Swapping side chains in a minibinder against a fungal isochorismatase-like protein

The binder covers a surface of short helices and loops on an isochorismatase-like domain-containing protein from Leotiomyceta. One binder helix lies along an exposed loop, while the other crosses a partly nonpolar patch and sets the chain's end into a recess. All structures and outcomes here are model predictions, not laboratory measurements.

Target sequence: MASFATSNTALILLDIQKGIMMGNFPDKTPAYISQASKLLEAVRSANKSSNKPPITIVHVKVAFRAGRPELNPTSNMGERLKNVPANVFVEGDQSVALFDELTIPPKADGADSGQDEVFVTKRRVSALSGTDLATILRGRGVGHLVLCGVATAGAVLSTVREAADLDYKLTVLKDLCLDKDEDVHKLLIEKVFPMQAEVLETDDWVARGFA

Starting binder: MSEEERRKEKFEALEKTYKESQEAVRKLKEAVEEAERAGASEEEIKELRRLVSEVEDYLLMLIAIAVMPDVFPYIT

Predicted complex (target, then binder):
């Protein structure tokens, strides 16, 4: 029924949450949030003024239920996380909170541009693994994913690899991807991601009309 | 001592401090709510909320910097 030749676009922001950003990138966080906020302002403005189908904005965070029952304690992730302080990465904790600069508060008059914005919680590295993201994307006719966030070698890489195998058109916004290891980041941006995605500066994506 | 035991001891030492920090932030938020009900101006409340949010972020950053080296590549 739906045609992927004319499919819609989603902008997916990966793990831009206070615990991860402030714990790993404290010096880069203000500039990163400023640039991400500027991008979101441009996308939201275009969504309101354009006759084209709106770009779906997806805010992805990693979080667990209290007690982290989703973890397998024998997995690599589970081994590393099983003894972190009890509320870290638990839903409702400040460590999983998104930045107010990036989210739109509900409007008092009931007008809600949030129809184009959705929130997804993941419990693994890929945004598609064990989440309702694929259902959301299918329901909105999305066939093009534009990815940014943290970490280049983590959620970004895993989501690129899984989404490519699901036949999404992919764009990576390289200047809105962060990682602690600059050499790994550069290698992924320059040599790995181009095999499955178009890799762009954020401003170039905006200048081409979000295509 | 194994790497796992070292991580566990580090995190146990941080657990109490993080809980106390979160409780302190909760009390600060309650105090701002009380000031609002007591008639503090909208400008005063906005500034107080901004300052409490900054305190919350700094307290989070202390725990997050200590935790993230052990977990970052496995979760994000």

Swaps and "positions" always belong to the binder, and residues written with a letter and number, such as K18, belong to the target. Each mutant is built on the running best and compared with it.

1. The first mutant combines I to L at position 63, M to S at position 68 and D to E at position 70. The isoleucine has no steady contact, the methionine lies against I20, G23, N24 and F89, and the aspartate grazes R80. Predicted binding is reduced, so the start remains the running best. Leucine reaches P85, serine hydrogen-bonds to N24 and K180, and glutamate engages R80 and N83. These gains may not repay the loss of methionine's nonpolar packing.

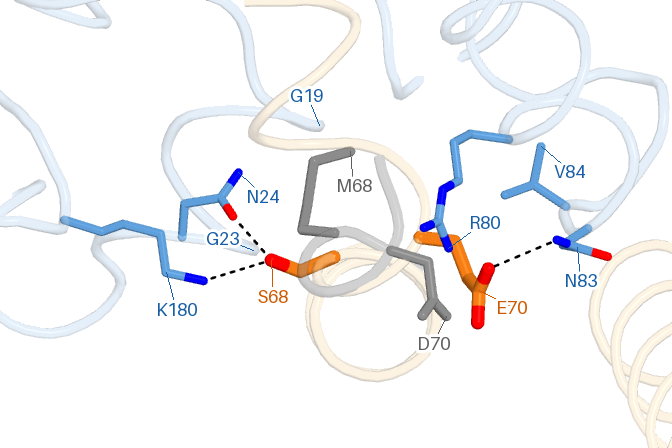
M to S at position 68 and D to E at position 70 near N24, R80, N83 and K180, with old side chains gray, new ones orange and target residues blue. The close-ups each come from a single predicted structure, whose polar contacts are dashed; some don't hold up in repeat predictions, and the text doesn't count them.

2. Three swaps fall in the first helix: R to M at position 7, K to R at position 8 and E to V at position 15. The old residues touch R80, N83 and P85 respectively, and the glutamate also hydrogen-bonds to the A86 backbone. The calculation strongly disfavors this mutant. Methionine leaves the target, arginine keeps N83, and valine keeps only P85. Valine's side chain cannot hydrogen-bond, which may explain part of the cost.

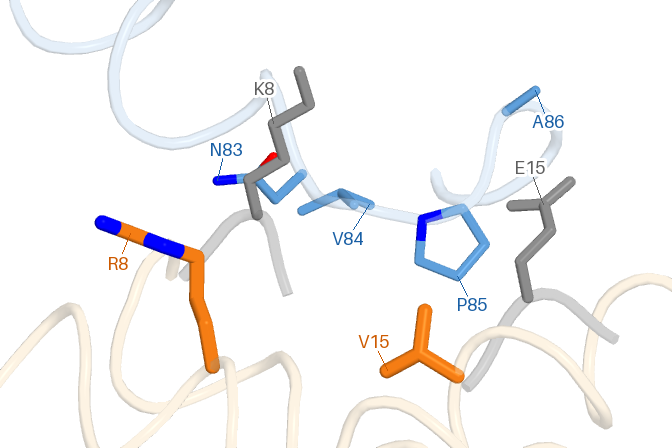
E to V at position 15 and K to R at position 8 beside N83 through A86.

3. L to V at position 62, which has no steady contact, accompanies T to S at position 76, which rests on I20 and makes backbone hydrogen bonds with A151 and A155. The pair is predicted to be helpful and becomes the running best. Serine keeps those bonds and adds others to D15 and the V150 backbone. A small hydroxyl plausibly suits the recess, though the valine could contribute indirectly.

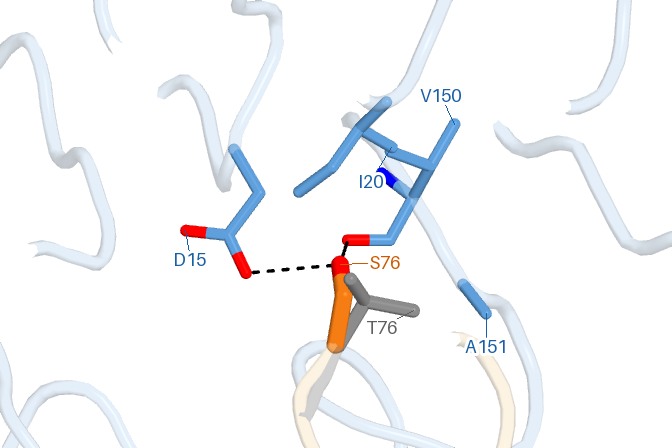
T to S at position 76 among D15, I20, V150 and A151.

4. Next come Q to Y at position 22, F to M at position 72 and Y to F at position 74. The glutamine hydrogen-bonds to N87 and D93, the phenylalanine touches I20, N24, F25, A151 and K180, and the tyrosine meets N76 and R80. This mutant is predicted to bind far worse. Position 22 loses its partners, position 72 keeps its neighbors, and position 74 loses N76. Lost polar contacts and the missing ring at position 72 are both possible causes.

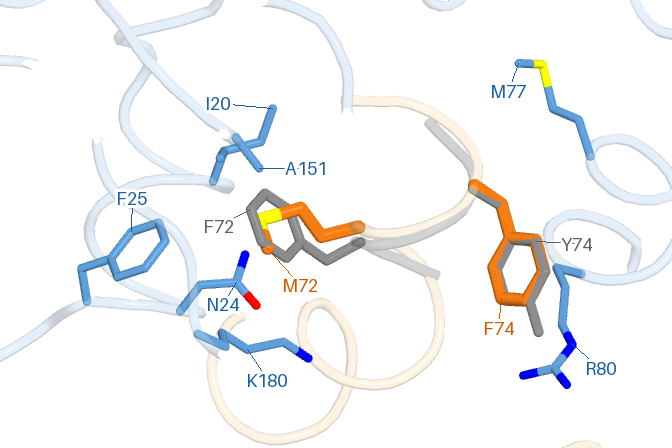
F to M at position 72 and Y to F at position 74 near I20, F25, R80 and K180.

5. Q to M at position 22, the partner of N87 and D93, comes with D to T at position 57, which forms a salt bridge with K18 and contacts M22 and Q94. The swaps are predicted to weaken binding. Methionine finds no steady partner, and threonine touches only Q94. Removing polar links from both helices is the likely cost.

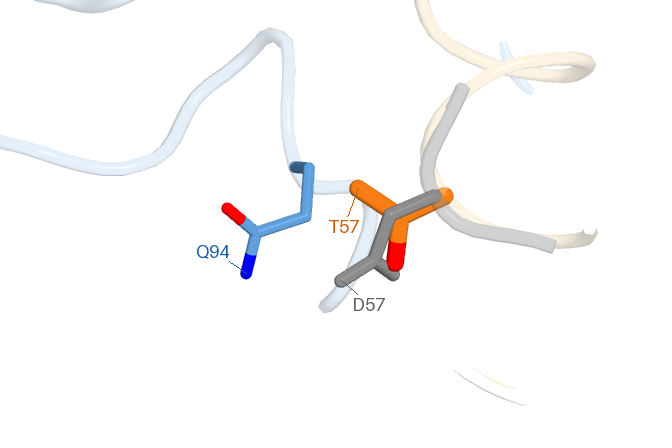
D to T at position 57 beside Q94, with the old binder laid onto the new pose.

6. This mutant carries E to I at position 56, D to E at position 70 and S to M at position 76. The old residues respectively touch Q94, hydrogen-bond through the backbone to R80, and bond into the recess. Predicted binding is sharply reduced. Isoleucine keeps Q94 and glutamate turns to N83, while methionine touches I20 but makes none of serine's hydrogen bonds. A long nonpolar side chain probably fits this polar spot poorly.

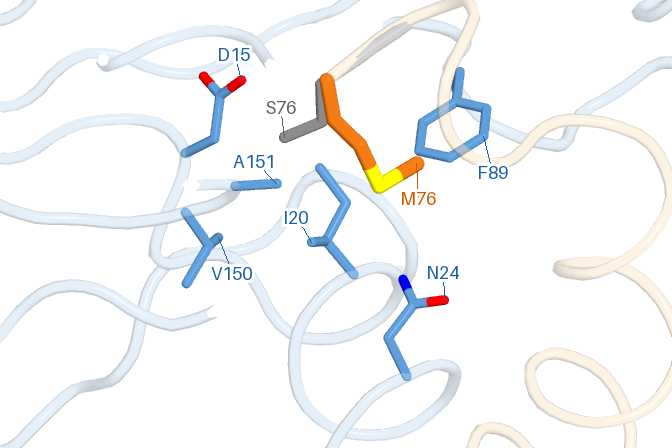
S to M at position 76 near D15, I20, V150 and A151.

7. S to K at position 53 replaces a residue with no steady target contact. Predicted binding is unchanged, and the swap is not kept. Lysine forms a salt bridge with D100 but also approaches the positive K18, so attraction and repulsion may cancel.

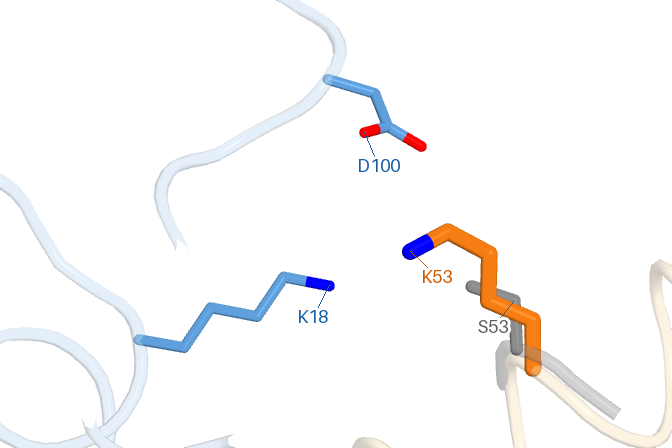
S to K at position 53 with K18 and D100.

8. L to N at position 60, I to K at position 65 and D to G at position 70 arrive together. The leucine sits against K18, G19, Q94 and S95, the isoleucine against G23, and the aspartate's backbone bonds to R80. The combination is predicted to be very harmful. Asparagine retains only Q94, lysine stays on G23, and glycine hardly reaches R80. Lost leucine packing is a likely factor, and glycine may also loosen the helix.

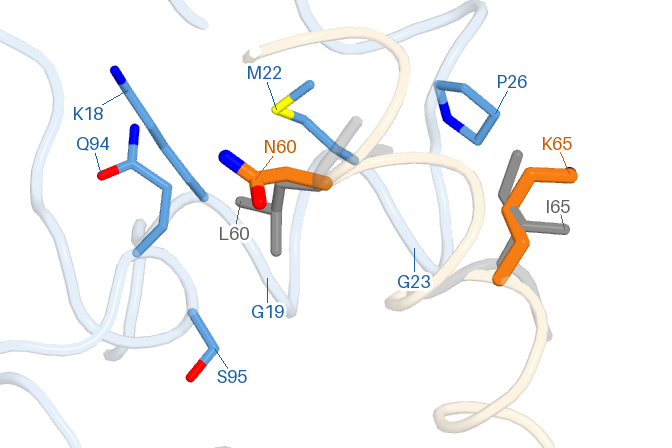
L to N at position 60 and I to K at position 65 near K18, G19, G23 and Q94.

9. Y to K at position 18 replaces a ring that lies on P85 and V88 and hydrogen-bonds to D93, while S to T at position 76 restores the original residue in the recess. The calculation disfavors the pair. Lysine only brushes the loop, whereas threonine now makes the same hydrogen bonds as serine. That points toward the lost tyrosine, and shows that those bonds are not unique to serine.

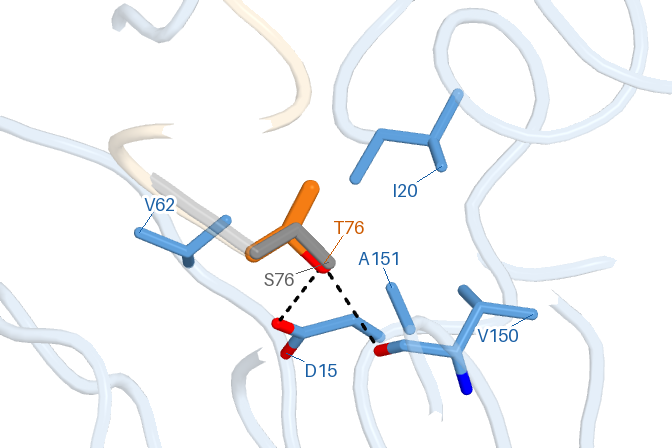
S to T at position 76 among D15, I20, V150 and A151.

10. A to M at position 64 enlarges a residue that touches only G19. The swap is predicted to strengthen binding, giving a new running best. Methionine keeps G19 and extends to V88 and F89, apparently filling nonpolar space that alanine leaves empty. With no other swap present, the credit is its own.

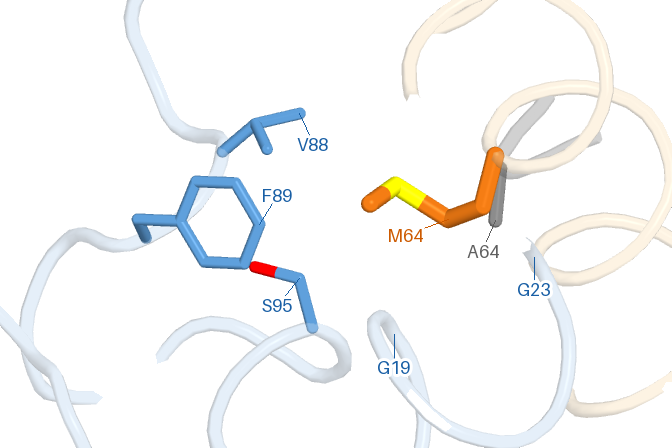
A to M at position 64 near G19, V88 and F89.

11. L to R at position 60 changes the leucine nestled against K18, Q94 and S95. Predicted binding is greatly reduced. Arginine trades that packing for a salt bridge with D93, and the tyrosine at position 18 loses its own bond to D93 and its contacts with P85 and V88. The new charge seems to disrupt more than it adds.

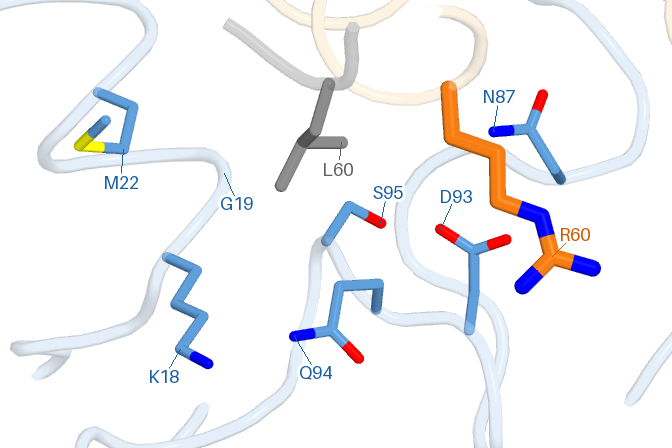
L to R at position 60 near K18, D93, Q94 and S95.

12. E to D at position 15 joins R to K at position 50 and S to K at position 53. Only the glutamate has steady contacts, with P85 and the A86 backbone. The calculation favors this mutant, and all three swaps enter the running best. Aspartate keeps both contacts, position 50 stays clear, and position 53 again pairs with D100 near K18. That lysine was neutral alone in mutant 7, and the contacts do not explain the gain.

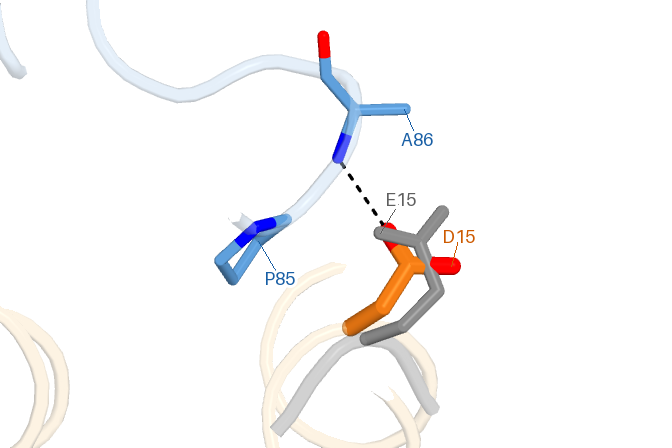
E to D at position 15 beside P85 and A86.

13. L to I at position 14, which skims P85, is paired with D to Y at position 15, which touches P85 and bonds to the A86 backbone. The mutant is predicted to bind much worse. Isoleucine still skims P85, and tyrosine lies on P85 and A86 without the hydrogen bond. As with valine earlier, packing seems a poor substitute for that bond.

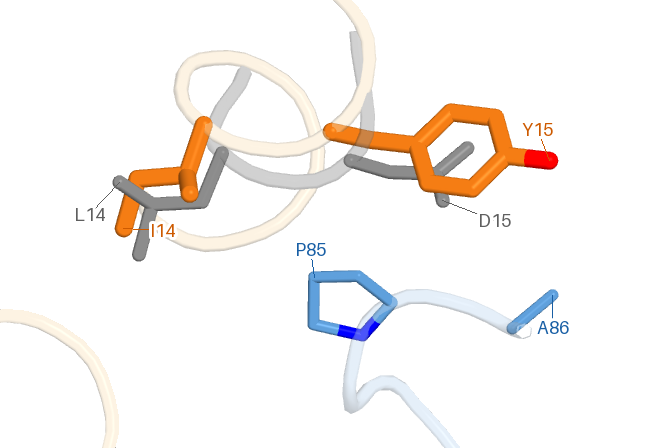
D to Y at position 15 and L to I at position 14 beside P85 and A86.

14. D to N at position 15, the partner of A86, comes with D to G at position 57, which touches M22 and pairs with K18. Together they are predicted to be harmful. Asparagine preserves the contacts, but glycine loses the salt bridge and nearly leaves M22. Position 57 is the likelier cause, although both swaps remove a negative charge.

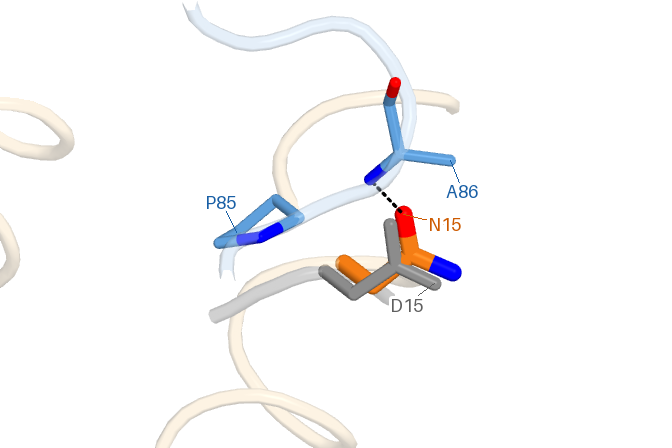
D to N at position 15 beside P85 and A86.

15. F to Y at position 11 alters the ring lying across N83, V84 and P85. The swap is predicted to be harmless but brings no gain, so phenylalanine stays. Tyrosine covers the same residues, and its hydroxyl finds no evident partner.

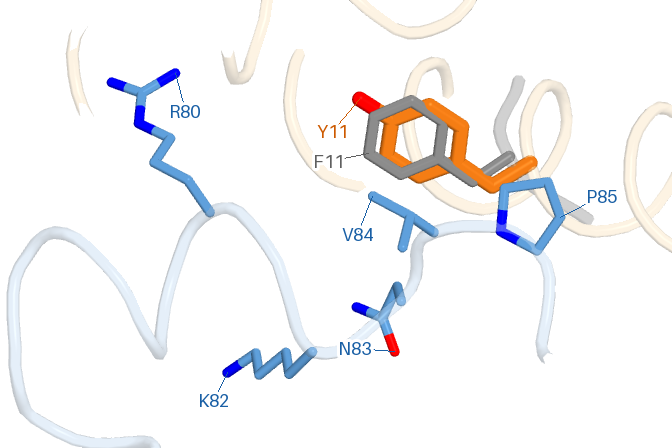
F to Y at position 11 along N83, V84 and P85.

16. F to H at position 11 changes the same ring on N83, V84 and P85. Predicted binding is essentially unchanged, and the running best stands. Histidine keeps those contacts, suggesting that a flat ring of varying polarity serves here.

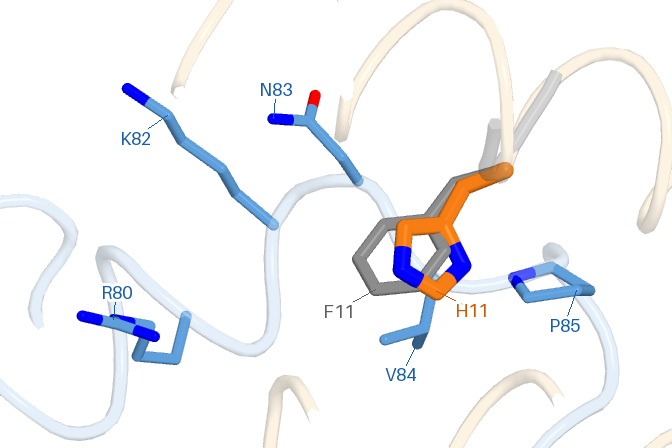
F to H at position 11 along N83, V84 and P85.

17. Q to Y at position 22 accompanies S to E at position 76. The glutamine bonds to N87 and D93, and the serine to D15, V150, A151 and A155. The mutant is predicted to bind worse. Tyrosine again has no steady contact. Glutamate keeps the backbone bonds with A151 and A155 and gains N24, but loses D15 and V150. Its size, and its negative charge near D15, may both be unwelcome.

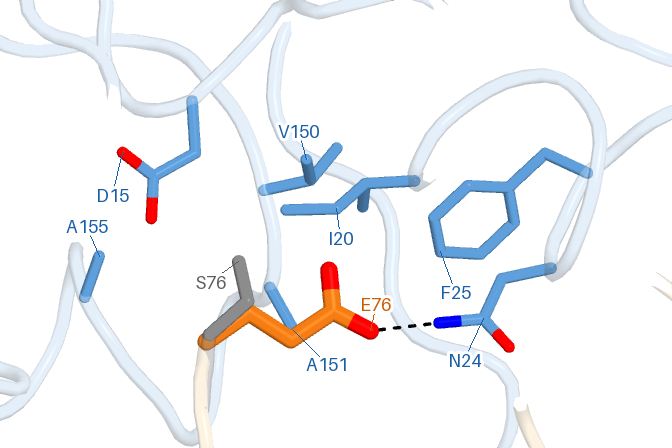
S to E at position 76 near D15, I20, N24 and A151.

The best design overall is mutant 12, which includes the swaps of mutants 3 and 10. It is predicted to bind far better than the start, with a confidently modelled interface.

Final binder: MSEEERRKEKFEALDKTYKESQEAVRKLKEAVEEAERAGASEEEIKELRKLVKEVEDYLLMVIMIAVMPDVFPYIS

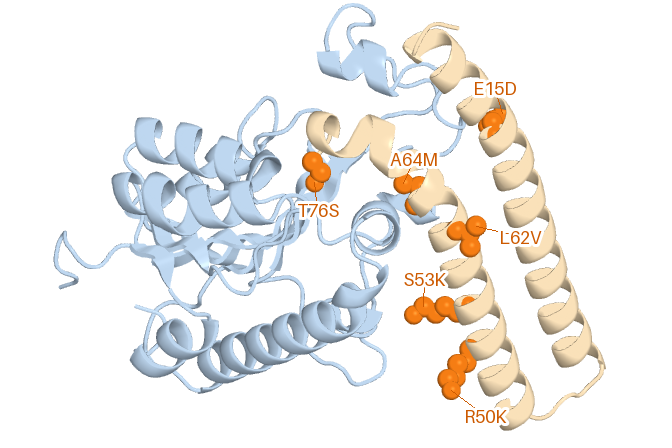
The final complex, with the target pale blue, the binder pale orange and side chains that differ from the start as orange spheres.

Against this target, the predictions favor a nonpolar center on the second helix. The clearest evidence, from single swaps, supports leucine over arginine at position 60 and methionine at position 64, reaching V88 and F89. Methionine at position 68, phenylalanine at position 72 and the untested isoleucine at position 75 continue this packing.

The polar preferences rest on combined swaps and are less certain. They are a small hydroxyl residue at position 76, aspartate at position 57 facing K18, tyrosine at position 18 and glutamine at position 22 facing D93, and a hydrogen-bonding residue such as aspartate at position 15 facing A86. Position 11 accepts each ring tried. The predictions argue against long side chains at position 76, nonpolar replacements at positions 15 and 22, and giving up established packing for a new salt bridge.